Biochemist: The target is an EthD domain-containing protein, with this sequence: MIKVSILYPYRENGHFDVDYYCVTHMPLAAKLFGPSLKGWSVDVGINAGPPGTPPPYVAAGHFLFDSTDDFYKVSKSASEQLMADIPNYTDAGNGTTLISEIRISV

The starting binder is a nanobody, numbered sequentially along its chain: QVQLVESGGGLVQAGGSLRLSCAASGFIDDILVDAWFRRAPGKEREFVAAILVDTGRAFYTDSVKGRFTISRDHAKNTVSLQMNSLRPEDTAVYYCATVDFDTLKIYWGQGTRVTVSA

Structural biologist: All the structures and binding outcomes here are computed predictions, not measurements.

Biochemist: Will the target be bound less tightly after L32I, in the binder's CDR1?

Structural biologist: Yes, less tightly, the prediction says. Both side chains rest against target P27, L28 and K31, so the contacts don't explain it. Isoleucine's branch near the backbone may fit less comfortably.

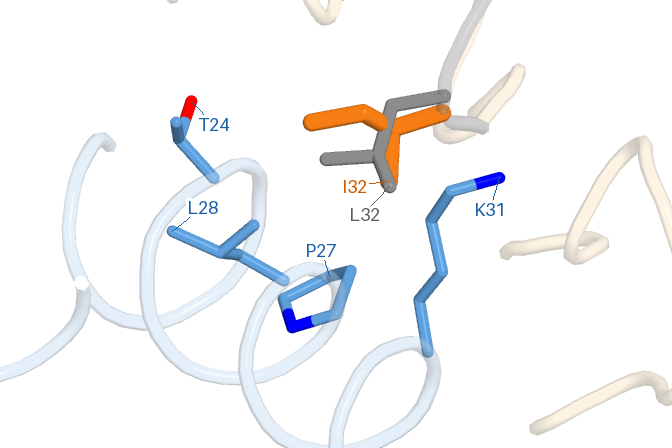
L32I near target P27, L28 and K31, with the old side chain gray, the new one orange and target residues blue. These views use one predicted model apiece and draw its polar contacts as dashes; only those that persist from model to model count as bonds in the text.

Biochemist: Would L104H, in CDR3, be a step backward?

Structural biologist: No, in the model it is more like standing still. Histidine keeps leucine's contact with target T24, leans on Y20, and hydrogen-bonds to Y20 and D85. Those bonds may only repay the cost of shedding water. The starting design remains the incumbent.

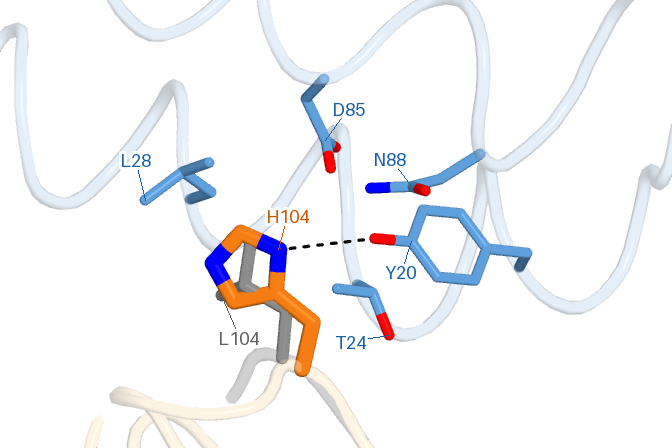
L104H near target Y20, T24 and D85.

Biochemist: Would L52W with R57W, both in CDR2, likely compromise the binder's hold?

Structural biologist: Yes, a weaker hold is predicted. L52 sits against target P27 and A30, which tryptophan only grazes despite its size. R57 hydrogen-bonds to the target backbone at G34 and L37, whereas W57 finds no lasting partner. Either loss could matter.

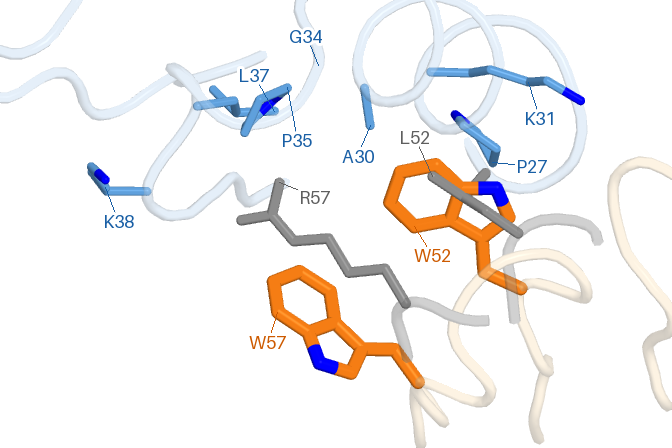
L52W and R57W near target P27, A30, G34 and L37.

Biochemist: How should L32S with R57Q rank against the incumbent?

Structural biologist: Below it in predicted binding. The small, polar serine gives up leucine's packing against target P27, L28 and K31. Glutamine loses arginine's backbone bonds and just brushes target W40. Binder F101 picks up target P27, apparently without making up the difference.

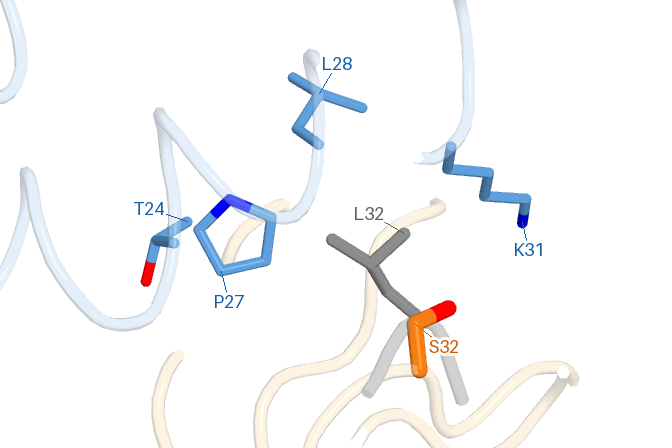
L32S near target P27, L28 and K31.

Biochemist: Will binding be less tight after F59L, in CDR2?

Structural biologist: No, it is modelled as about equally tight, so the incumbent stays. Phenylalanine touches target A30 and W40, while leucine keeps only W40. That suggests the A30 contact adds little from this position.

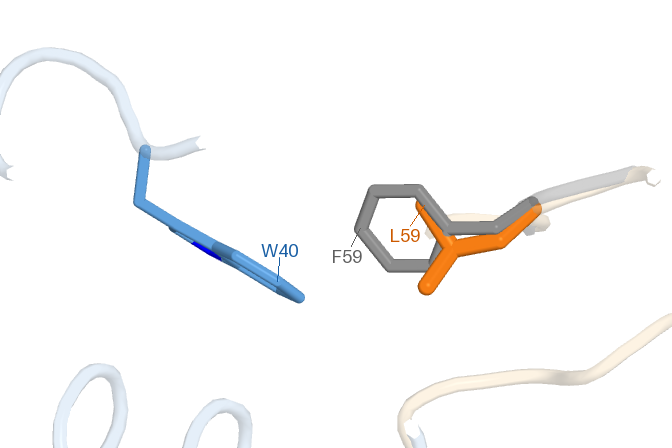
F59L near target W40, with the old binder laid onto the new pose.

Biochemist: Would V33W, in CDR1, set the binder back?

Structural biologist: Yes, predicted binding worsens sharply. Valine lies against target P27, but with tryptophan the binder has no reliable placement. The likely reason is that a large double ring cannot fit the space valine occupies.

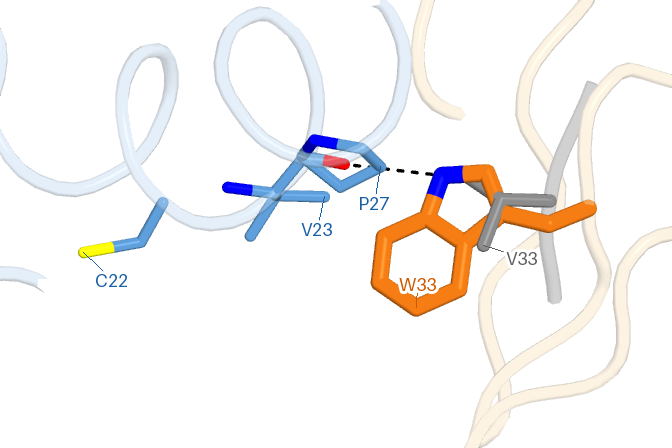
V33W near target C22, V23 and P27.

Biochemist: Is L104M likely to compromise the hold?

Structural biologist: Unlikely; the hold is expected to tighten. Methionine retains leucine's contact with target T24 and also reaches L28. Its longer, flexible chain plausibly covers more of the helix's nonpolar surface. This variant becomes the incumbent.

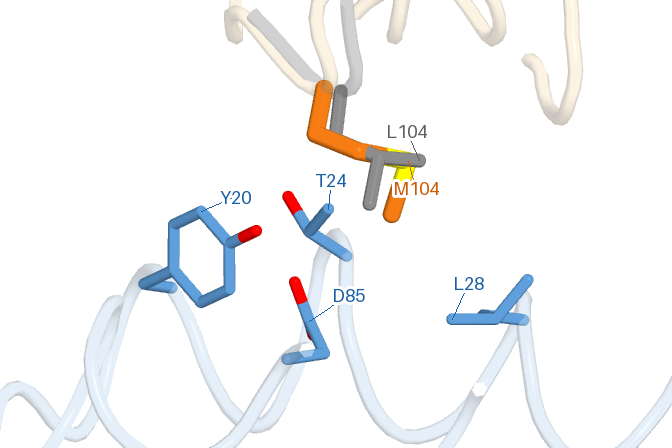
L104M near target T24 and L28.

Biochemist: Where does F59V with V99N, in CDR3, rank against that incumbent?

Structural biologist: Far below it in the predictions. Beforehand, F59 meets target A30 and W40, and V99 meets target V23 and T24; afterward, no dependable complex emerges. Valine may be too short at 59, or asparagine's amide awkward at 99, but I can't separate the two.

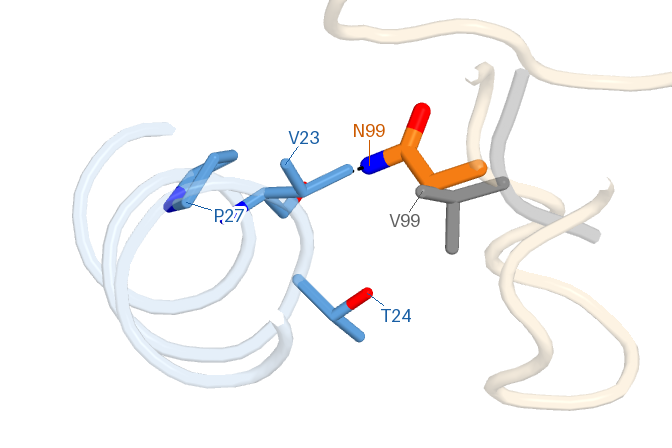
V99N near target V23, T24 and P27.

Biochemist: Will the target be held less tightly after L32F with V99L?

Structural biologist: Yes, far less tightly, by prediction. In the incumbent, L32 covers target P27, L28 and K31, and V99 covers V23 and T24. The variant cannot be placed with confidence. Both replacements add bulk against the same helix, so either or both might crowd it.

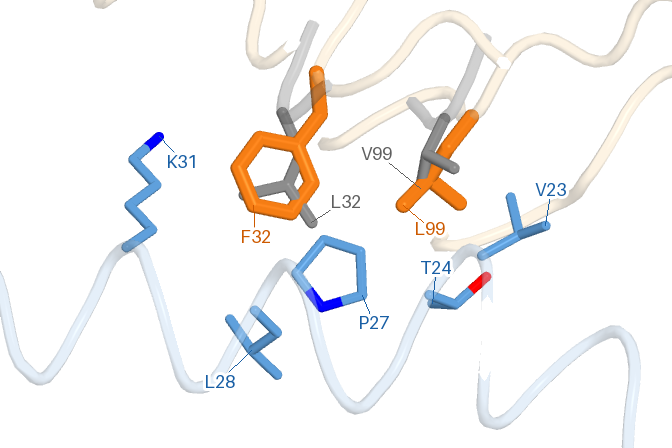
L32F and V99L near target V23, T24, P27, L28 and K31.

Biochemist: Would R57W with M104W be a step backward?

Structural biologist: Yes, modelled binding worsens. W57 trades arginine's backbone bonds for packing on target K38, G39 and W40. W104 keeps target L28 but leaves T24 for A84 and D85. Elsewhere, binder D30 gains a salt bridge to target K31, while binder F37, F47 and L52 lose target C22, W40 and A30, respectively. The big rings may find new surface at the expense of the existing fit.

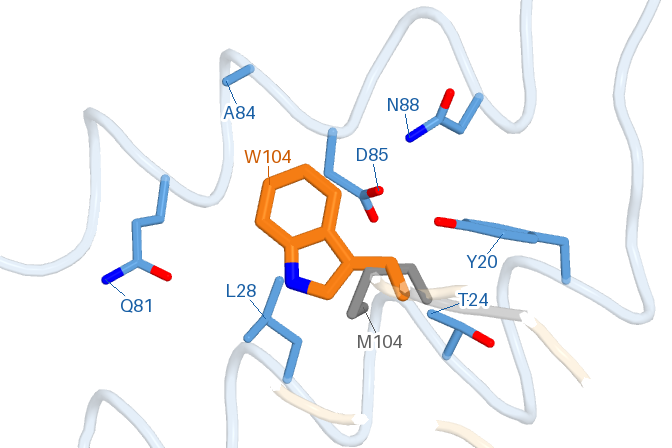
M104W near target T24, L28, A84 and D85.

Biochemist: Would L32P with F101L, in CDR3, loosen the binder's grip?

Structural biologist: Yes, severely, according to the prediction. L32 and F101 both press on target L28 and K31, with L32 also on P27, and the variant has no trustworthy bound arrangement. Proline could distort CDR1, and leucine may not fill the aromatic ring's place.

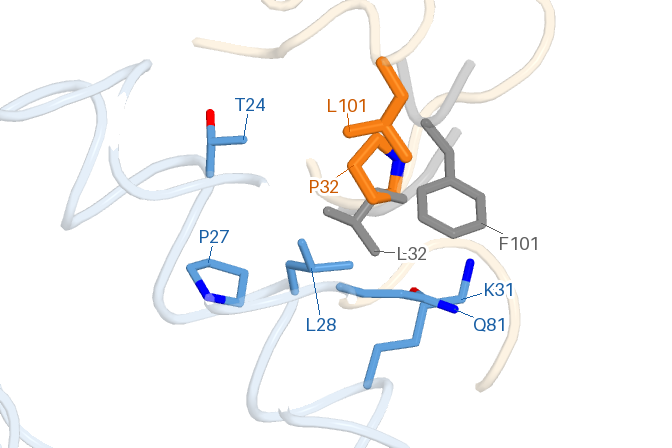
L32P and F101L near target P27, L28 and K31.

Biochemist: How should V99S with M104V be ranked?

Structural biologist: About level with the incumbent in computed binding, so neither is kept. Serine preserves valine's contacts with target V23 and T24 and adds a hydrogen bond to the V23 backbone. V104 loses target T24, keeps L28 and makes a backbone hydrogen bond to Y20. Other contacts rearrange too, including a new salt bridge from binder D30 to target K31, and the gains and losses may cancel.

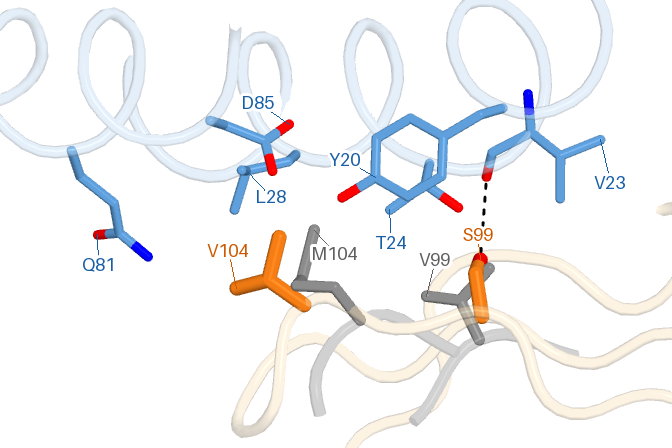
V99S and M104V near target Y20, V23, T24 and L28.

Biochemist: Will binding be less tight after L32E with R57Y?

Structural biologist: Yes, it is predicted to be weaker. Glutamate forms a salt bridge with target K31 but abandons P27 and L28. Tyrosine loses arginine's backbone bonds without a stable substitute, and the binder shifts on the target. The new charge pair seems insufficient to cover those losses.

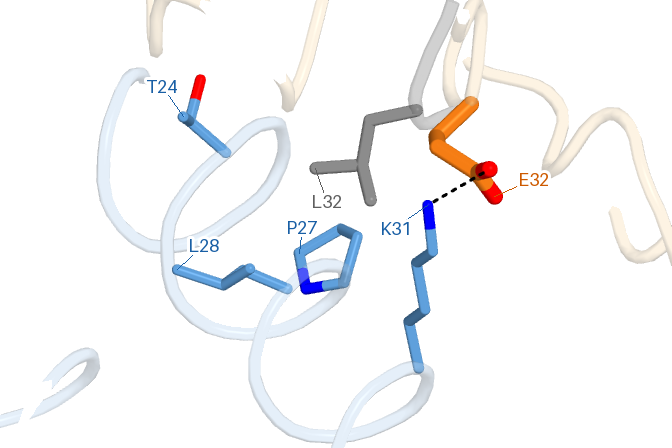
L32E near target P27, L28 and K31.

Biochemist: Would L32F with L52M be a step backward?

Structural biologist: No, a large predicted step forward, and both join M104 in the incumbent. F32 meets the same target residues as leucine, P27, L28 and K31, perhaps covering them more fully. M52 keeps target P27 and K31 but releases A30. Binder F37, F47 and F59 gain target D19, V23 and P27, respectively, while some contacts go, including binder R57's bond to target G34.

Neither replacement can take sole credit. Still, phenylalanine can evidently fit at 32, which casts suspicion on V99L in the earlier pairing.

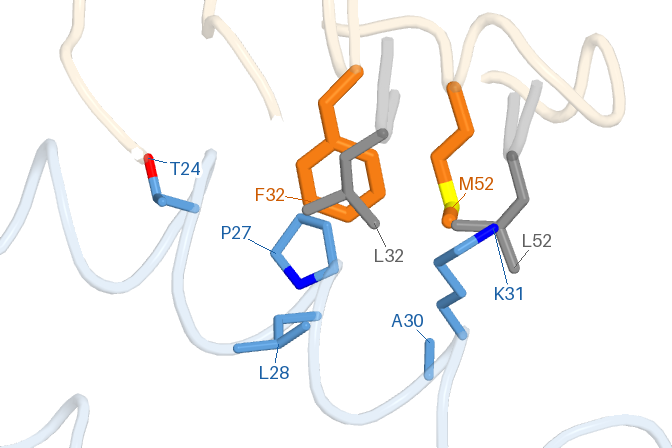
L32F and L52M near target P27, L28, A30 and K31.

Biochemist: Would M52L with M104H likely compromise the hold?

Structural biologist: Yes, the modelled hold is far weaker. Leucine at 52 keeps target P27 but loses K31. Histidine again hydrogen-bonds to target Y20 and D85 and touches T24, but lacks methionine's contact with L28. Binder F59 also slips off target P27. I infer that the methionines' reach is worth more than those polar bonds, though their separate shares are unclear.

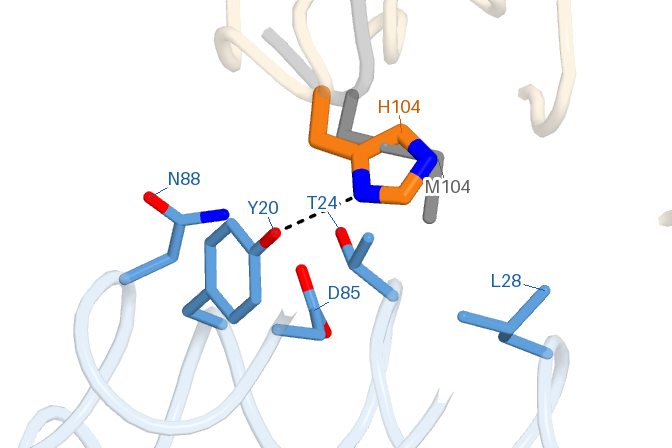
M104H near target Y20, T24, L28 and D85.

Biochemist: How should F59Y rank against the incumbent?

Structural biologist: Above it in predicted binding, so it is carried forward. The ring still rests on target P27 and W40, and the added hydroxyl hydrogen-bonds to the backbone of target C22. Binder F47 also gains contact with C22. The benefit probably comes from adding a bond without sacrificing packing.

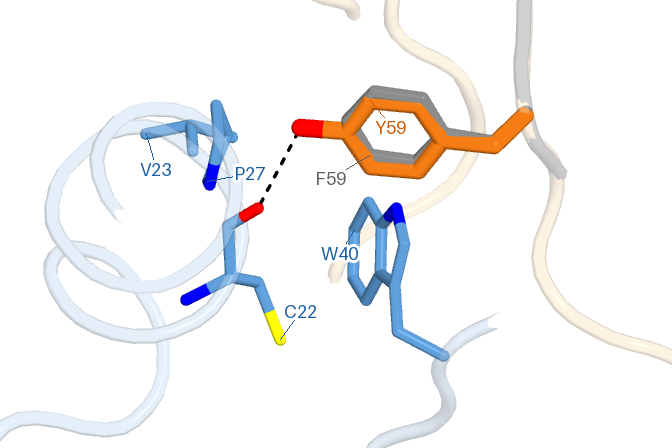
F59Y near target C22, P27 and W40.

Biochemist: Which design is best overall?

Structural biologist: The one carrying L32F, L52M, F59Y and L104M. It is predicted to bind far better than the start, with a confidently modelled interface. Its sequence is: QVQLVESGGGLVQAGGSLRLSCAASGFIDDIFVDAWFRRAPGKEREFVAAIMVDTGRAYYTDSVKGRFTISRDHAKNTVSLQMNSLRPEDTAVYYCATVDFDTMKIYWGQGTRVTVSA

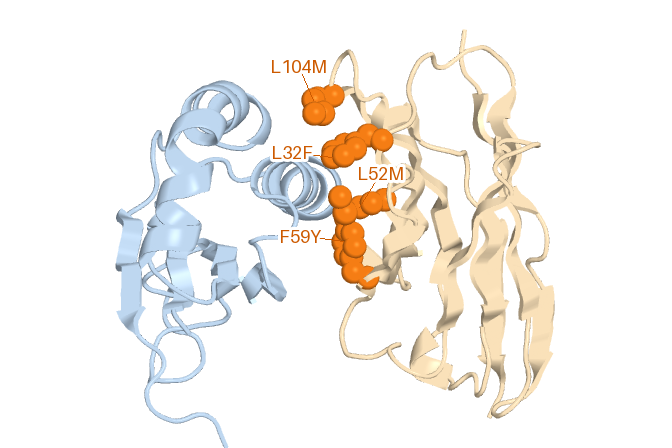
The whole final complex, with the target pale blue, the binder pale orange and side chains that differ from the start as orange spheres.

Biochemist: So what does this target want from a binder?

Structural biologist: The predictions favor close, mostly nonpolar packing along the target's helical face at Y20, V23, T24, P27, L28 and K31. On the binder, that means phenylalanine at 32 together with methionine at 52 around target P27, methionine at 104 reaching target L28, and tyrosine at 59 both packing and bonding to the target backbone.

Compact side chains seem to suit binder positions 33 and 99: valine at both, with serine tolerated at 99 in one pairing. Binder F37, F47, F101 and I106 complete the packing, and binder R45 and D54 form salt bridges with target D19 and K31, though no variant tests these individually.

The predictions argue against tryptophan at 33 and isoleucine at 32. Less certainly, because the evidence comes from pairs, they disfavor tryptophan at 52, 57 or 104, larger residues at 99, and serine, glutamate or proline at 32. New polar bonds look most useful when the existing packing survives.